# A nanobody against a helical face of IQGAP1

The surface this nanobody covered was a mostly helical patch of the scaffold protein IQGAP1, where hydrophobic side chains lay among acidic ones, with loops at the margins.

The target sequence was: MCCLFELLGLAAVTRINAAIRMGNSEKTMAEMMNPEAQLPEVYAFAADLYQKELATLQQQSHDGNLTHLELSVAVEMFSSVALINRALDSGDVSTVWKQ

The starting nanobody was: QVQLQESGGGLVQAGGSLRLSCVASGRTSSISVMVWFRQAPGKERKFVAAIGRMLTWYAESVKGRFTISRDNAKNTVHLQMNSLKPEDTAVYYCHSLDSSSKEQYWGKGTQVTVSS

Co-folded model of the target and the binder:
């Protein structure tokens, strides 16, 4: 018997995959921000980036669905790049360098 | 606690190839994602390619021409750049992310110049 927590997690991943397939960046964003999805931090300013790149990954998947692990890894990567690009565009990078 | 060093840049004619390397040293055991960025003269730093444990990701402008690869035993990431164009001229920077601590590290960059 699946526990309620596992069922909620499966439902969240299913809704994200459906939103990606529909091509609606706002709906994809909303589903990814749902706490039940348990994804790395998601940034609203990058909604179009997530939709475009997740759709590409979804089309390349074996069954047309991304797993929670695949979503988590992709979101972490896309969010990191999006934050860096935004910081570079704003010129607010004076304290970020580490050696 | 991590230091990154890029190498392999240089001058090449359009259509040519270069192979960049980024070596990580220090406390590298928790590094999960390595990223290449580039900054053209007078332009903003832009994403080029990334490699994690299960994924590679490329900017559209380099897809099919650049290949990112990783040698975990040597903590090294490579960027094979083929069919180079003058618009690929930039300083190329290596970046790492520790997914657990969120610590970010940058290299000092290596210059790539593609002449027409």
């Amino acid at each position: 018997m699946c526990c309620l927590f596992e069922l909620l997690g499966l439902a969240a991943v299913t809704r994200i995959n459906a939103a990606i397939r529909m091509g609606n960046s706002e709906k994809t964003m909303a589903e990814m921000m749902n706490p039940e999805a348990q994804l790395p931090e998601v940034y609203a300013f990058a909604a179009d980036l997530y939709q475009k790149e997740l759709a590409t990954l979804q089309q390349q998947s074996h069954d047309g669905n991304l797993t929670h692990l695949e979503l988590s890894v992709a979101v972490e990567m896309f969010s990191s790049v999006a934050l860096i690009n935004r910081a570079l565009d704003s010129g607010d990078v004076s304290t970020v360098w580490k050696q | 606690q991590v230091q990154l060093q890029e190498s392999g840049g240089g001058l090449v004619q359009a259509g040519g190839s270069l192979r960049l390397s980024c070596v990580a040293s220090g406390r590298t055991s928790s590094i999960s994602v390595m990223v290449w960025f580039r900054q053209a003269p007078g332009k903003e730093r832009k994403f080029v390619a990334a490699i994690g444990r299960m994924l590679t990701w490329y900017a559209e402008s380099v897809k099919g021409r650049f290949t990112i690869s990783r040698d975990n035993a040597k903590n090294t990431v490579h960027l094979q750049m083929n069919s180079l164009k003058p618009e690929d001229t930039a300083v190329y920077y290596c970046h790492s992310l520790d997914s657990s601590s969120k610590e970010q590290y940058w290299g000092k960059g290596t210059q790539v110049t593609v002449s027409s």

Every structure here was predicted, and every verdict on binding was computed from those structures rather than measured. Numbering runs sequentially along each chain, without an antibody scheme. Each mutant was built on the best design so far, which we will call the template.

## The CDR loops and the central helix

We begin with G52L, at a CDR2 glycine that only grazed the target's Met77. If this edit were made, the prediction went, binding would probably be compromised. The mutant could not be placed reliably on the target, so we can only suppose that a branched hydrophobic side chain fitted poorly there.

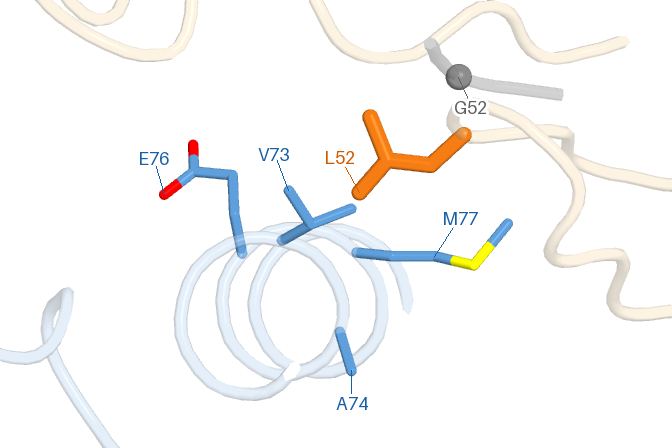
G52L is shown with target Val73, Ala74, Glu76 and Met77, the old residue in gray, the new in orange and the target's in blue. Throughout, dashed lines are the polar contacts of just the one model drawn; a bond that most other predictions lack is treated as absent in the text.

Next came W57P with K102Y. The binder's Trp57 lay against target Leu49, Glu53, Met77, Phe78 and Val81 and hydrogen-bonded to Glu53, while its Lys102 had no lasting partner. As for this pair, the nanobody ended up with weaker predicted binding. No dependable pose emerged. Losing the broad indole ring was the likelier cause, though the edits were not separated.

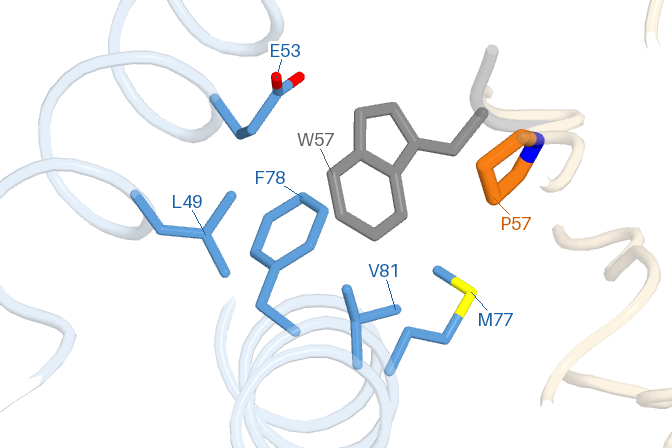
W57P is shown with target Leu49, Glu53, Met77, Phe78 and Val81.

Another mutant combined S32R, G52R, L97R and S99R. The binder's two serines had brushed target Glu76, its glycine Met77 and its leucine Ser80. Versus the template, it was predicted to bind far better, and all four edits were carried forward. The binder's Arg32 and Arg52 both formed salt bridges with target Glu76, and Arg52 also leaned on target Val73 and Met77. The other two arginines made only glancing contact. Pairing with the acidic glutamate plausibly helped, but no single edit could take the credit.

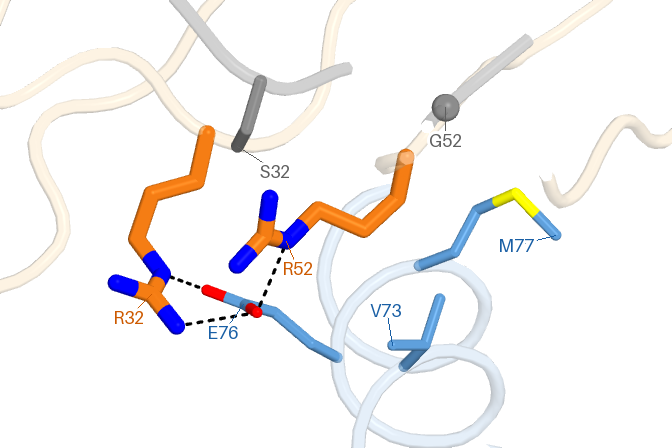
G52R and S32R are shown with target Val73, Glu76 and Met77.

## CDR3, CDR1 and their neighbors on the target

Q104H changed a CDR3 glutamine that skimmed target Ile84, Thr95 and Lys98. Once it was made, the nanobody was expected to grip more tightly, and this became the template. The histidine settled against target Ile84 and Val96, and the binder's Val35 also reached Ile84. A compact ring probably suited that hydrophobic spot better than a flexible amide.

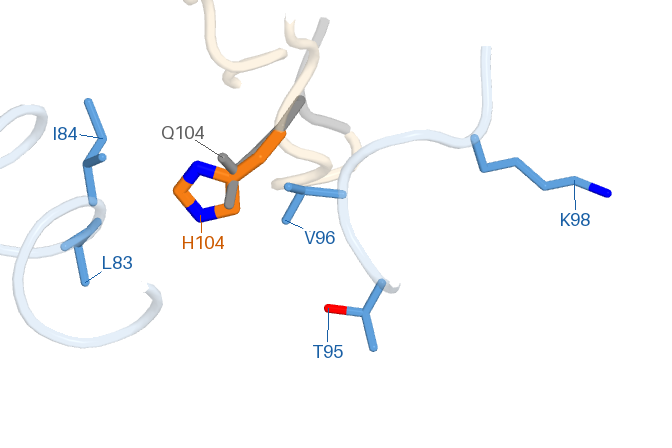
Q104H is shown with target Leu83, Ile84, Thr95, Val96 and Lys98.

V33P and E103D altered a CDR1 valine resting on target Glu76, Met77 and Ser80, and a CDR3 glutamate just within reach of target Lys98. After these edits, the computed affinity was much lower. The aspartate gained a salt bridge to Lys98, but the proline lost Glu76, and contacts from other binder residues to target Ile84 and Leu88 lapsed. Proline may have distorted CDR1, although either edit could have contributed.

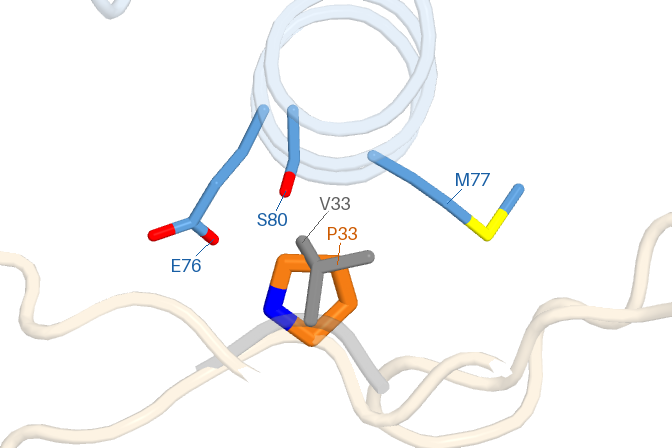
V33P is shown with target Glu76, Met77 and Ser80.

R32K and K102G replaced an arginine bridged to target Glu76 and a lysine that grazed target Glu41. If both were made, binding was predicted to suffer. The new lysine formed no salt bridge, and the glycine held no steady contact. Charge alone was perhaps not enough at position 32, since arginine offers more reach and more hydrogen-bond donors, but the glycine may also have loosened CDR3.

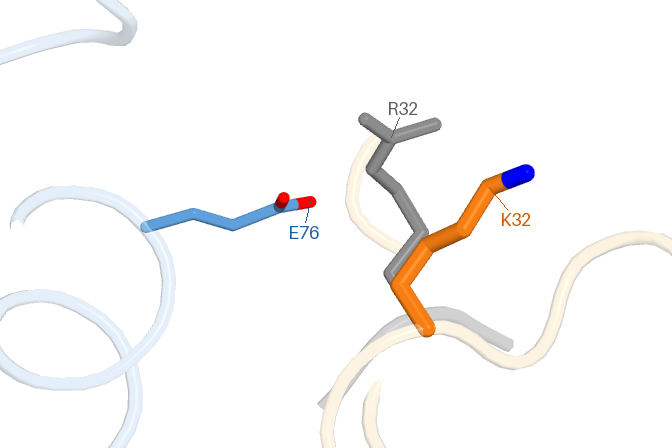
R32K is shown with target Glu76.

## CDR2 and the surface around the target's Met77

W57P was then made alone, at the tryptophan spanning target Leu49, Glu53, Met77, Phe78 and Val81. With this edit, the nanobody ended up binding far worse in the prediction, and it had no trustworthy placement. Proline presumably could replace neither the ring's wide surface nor its hydrogen bond, and it may have strained the backbone.

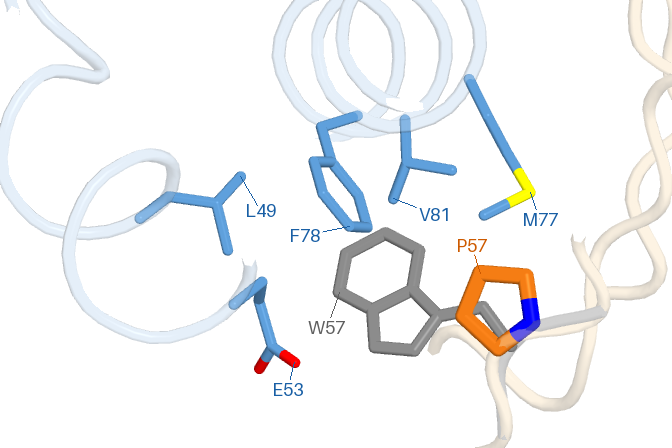
W57P, laid onto the earlier design's pose, is shown with target Leu49, Glu53, Met77, Phe78 and Val81.

W57L with E103D changed the same tryptophan and the glutamate near target Lys98. Versus the template, modelled binding was much worse. Leucine kept most of the tryptophan's neighbors but lost target Leu49 and the hydrogen bond to Glu53, while the aspartate found no steady partner. With the second edit as a caveat, this suggested that position 57 needed more than hydrophobicity.

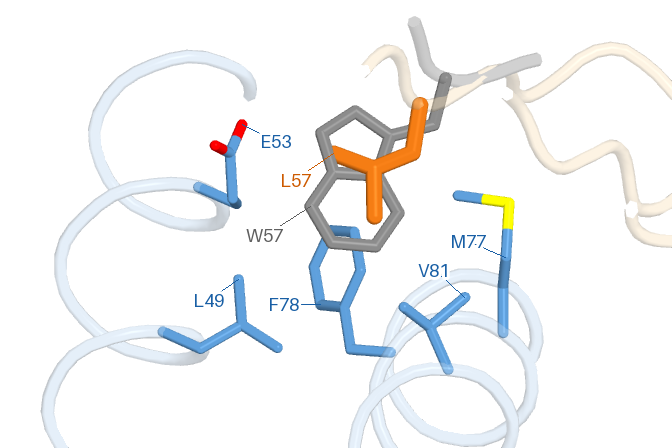
W57L is shown with target Leu49, Glu53, Met77, Phe78 and Val81.

L55I and T56R came together. The binder's Leu55 nestled against target Leu57, Val73, Ala74 and Met77, and its Thr56 lightly touched that methionine. Once both edits were made, the expected grip was looser. Isoleucine kept the same partners, and the arginine had no stable one. The binder's Met54 gained contacts, but its Val35 and His104 both lost target Ile84, so the nanobody may have tilted away from that end of the site.

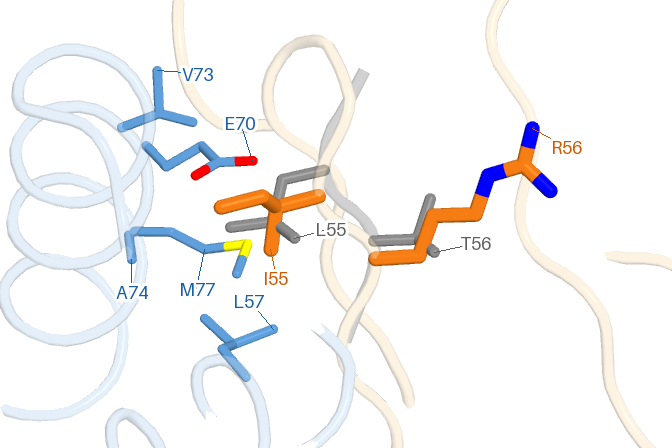
L55I and T56R are shown with target Leu57, Glu70, Val73, Ala74 and Met77.

I51V trimmed a CDR2 isoleucine that scarcely met target Met77. After the edit, predicted affinity was about the same, and the template stood. Valine made the same faint contact, so the missing methyl group probably mattered little.

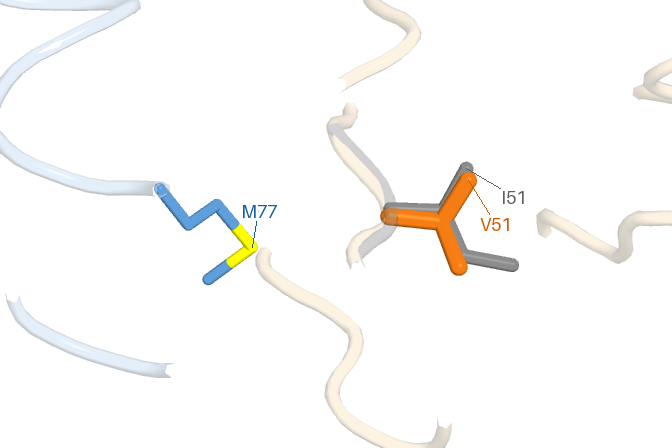
I51V is shown with target Met77.

## Along the helix from the target's Ile84 to Glu76

H104R replaced the histidine lying on target Ile84 and Val96. If it were made, the computation indicated, binding would be badly compromised. Arginine merely skimmed target Leu83, Val96, Trp97 and Lys98. A long cation probably sat poorly on a hydrophobic patch beside a lysine.

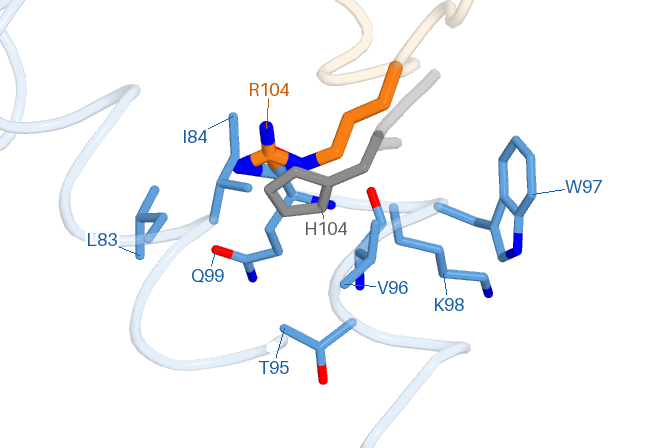
H104R is shown with target Leu83, Ile84, Thr95, Val96, Trp97, Lys98 and Gln99.

V35Y and W57M changed a valine seated on target Val81 and Ile84, and the tryptophan hydrogen-bonded to target Glu53. As for this mutant, it ended up with far weaker predicted binding and no credible pose. Tyrosine may have crowded the helix, or methionine may have covered too little of the tryptophan's site.

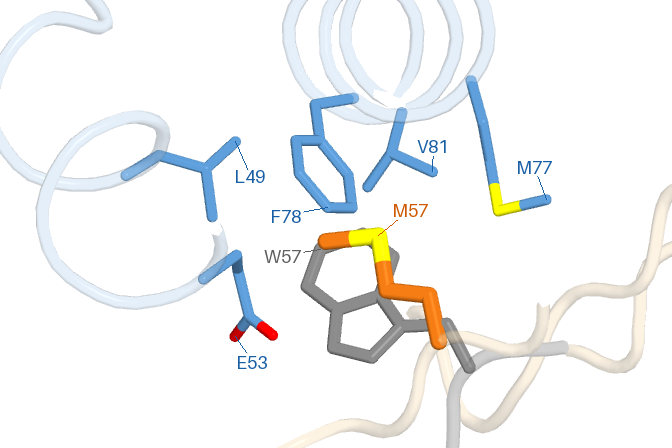
W57M is shown with target Leu49, Glu53, Met77, Phe78 and Val81.

V35A, on its own, shortened that valine facing target Val81 and Ile84. Versus the template, it was predicted to bind worse. Alanine kept neither contact, and the binder's Phe37 and Arg45 let go of target Leu88. A lone methyl group was probably too short to fill the space.

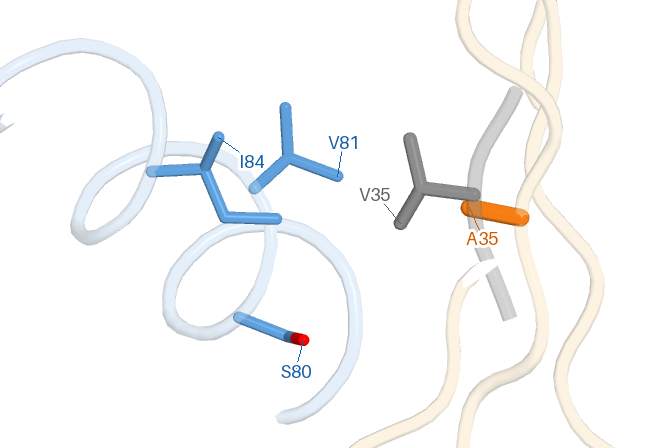
V35A is shown with target Ser80, Val81 and Ile84.

R32S and R52I replaced both arginines bridged to target Glu76, the second of which also lay along Val73 and Met77. Once they were made, the modelled grip was far looser, and the nanobody's position was uncertain. The glutamate had probably lost its charged partners, and a branched hydrophobic residue at position 52 may again have been awkward.

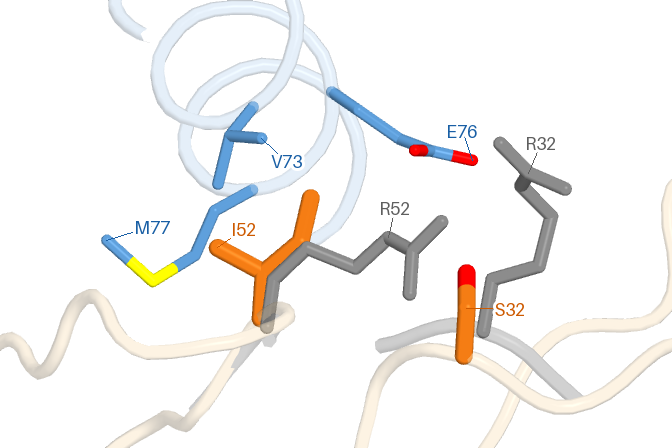
R52I and R32S, laid onto the earlier design's pose, are shown with target Val73, Glu76 and Met77.

A50P and R97T changed an alanine pressed against target Met77 and an arginine brushing target Tyr43 and Leu83. After these edits, computed affinity was much lower. Proline kept Met77 and added Val81, threonine had no lasting contact, and the binder's Val35 and His104 lost target Ile84. Proline might have disturbed the strand leading into CDR2, but its effect was not isolated.

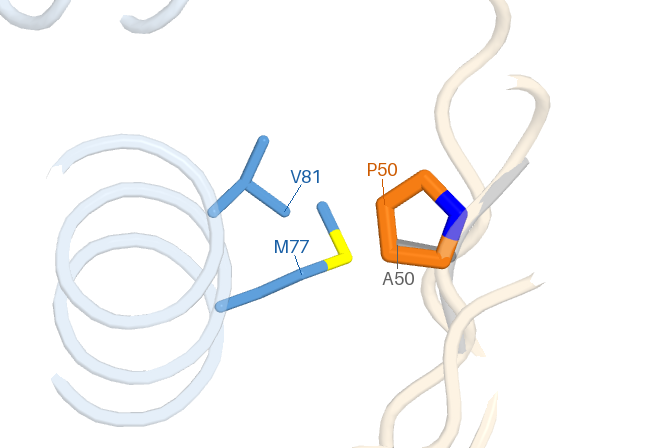
A50P is shown with target Met77 and Val81.

V35I and R52G changed the valine on target Val81 and Ile84, and the arginine touching target Val73, Glu76 and Met77. If both were made, binding was predicted to improve, and both were kept. Isoleucine held only Val81, and glycine gave up the salt bridge. Meanwhile the binder's Arg32 gained a hydrogen bond to target Ser72 and contact with Val73, and its Phe37 reached target Val81, though some contacts with Ser80 and Leu88 lapsed. The nanobody may have reseated itself more comfortably, but the contacts did not reveal which edit was responsible.

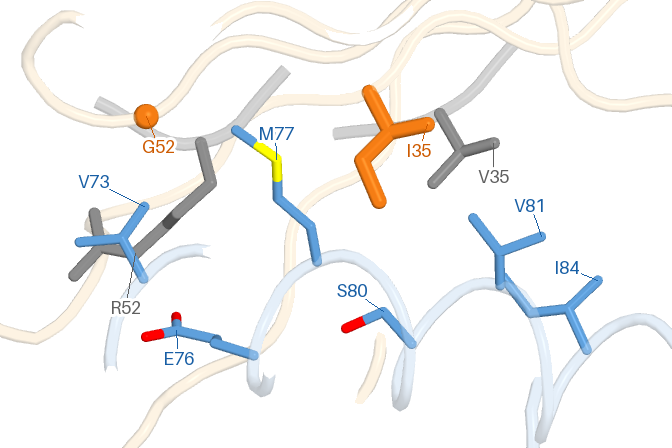
V35I and R52G are shown with target Val73, Glu76, Met77, Ser80, Val81 and Ile84.

## The whole interface

That last mutant was the best overall, with a confidently modelled interface and far better predicted binding than the start. It carried S32R, V35I, L97R, S99R and Q104H, with position 52 back to glycine.

Its sequence was: QVQLQESGGGLVQAGGSLRLSCVASGRTSSIRVMIWFRQAPGKERKFVAAIGRMLTWYAESVKGRFTISRDNAKNTVHLQMNSLKPEDTAVYYCHSRDRSSKEHYWGKGTQVTVSS

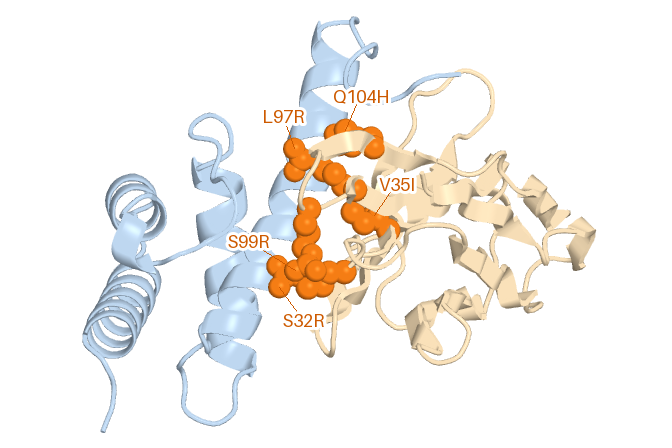
The final complex is shown with the target in pale blue, the binder in pale orange and the side chains that differ from the start as orange spheres.

So what did this target want? The predictions favored hydrophobic cover along its Val73, Met77, Val81 and Ile84. On the binder, that meant tryptophan at 57, which also hydrogen-bonded to target Glu53, a medium aliphatic side chain at 35 and histidine at 104. The binder's Val33, Ala50 and Leu55 completed the cover, along with its framework Phe37, Phe47 and Trp106, although those three aromatics were never varied.

At the target's Glu76, the predictions favored an arginine from binder position 32, and the best design did without a second salt bridge from 52. They disfavored proline at 57, alanine at 35, arginine at 104 and leucine at 52. Less certainly, because the evidence came from paired edits, they also argued against prolines at 33 and 50, lysine or serine at 32, and leucine or methionine in place of the binder's Trp57.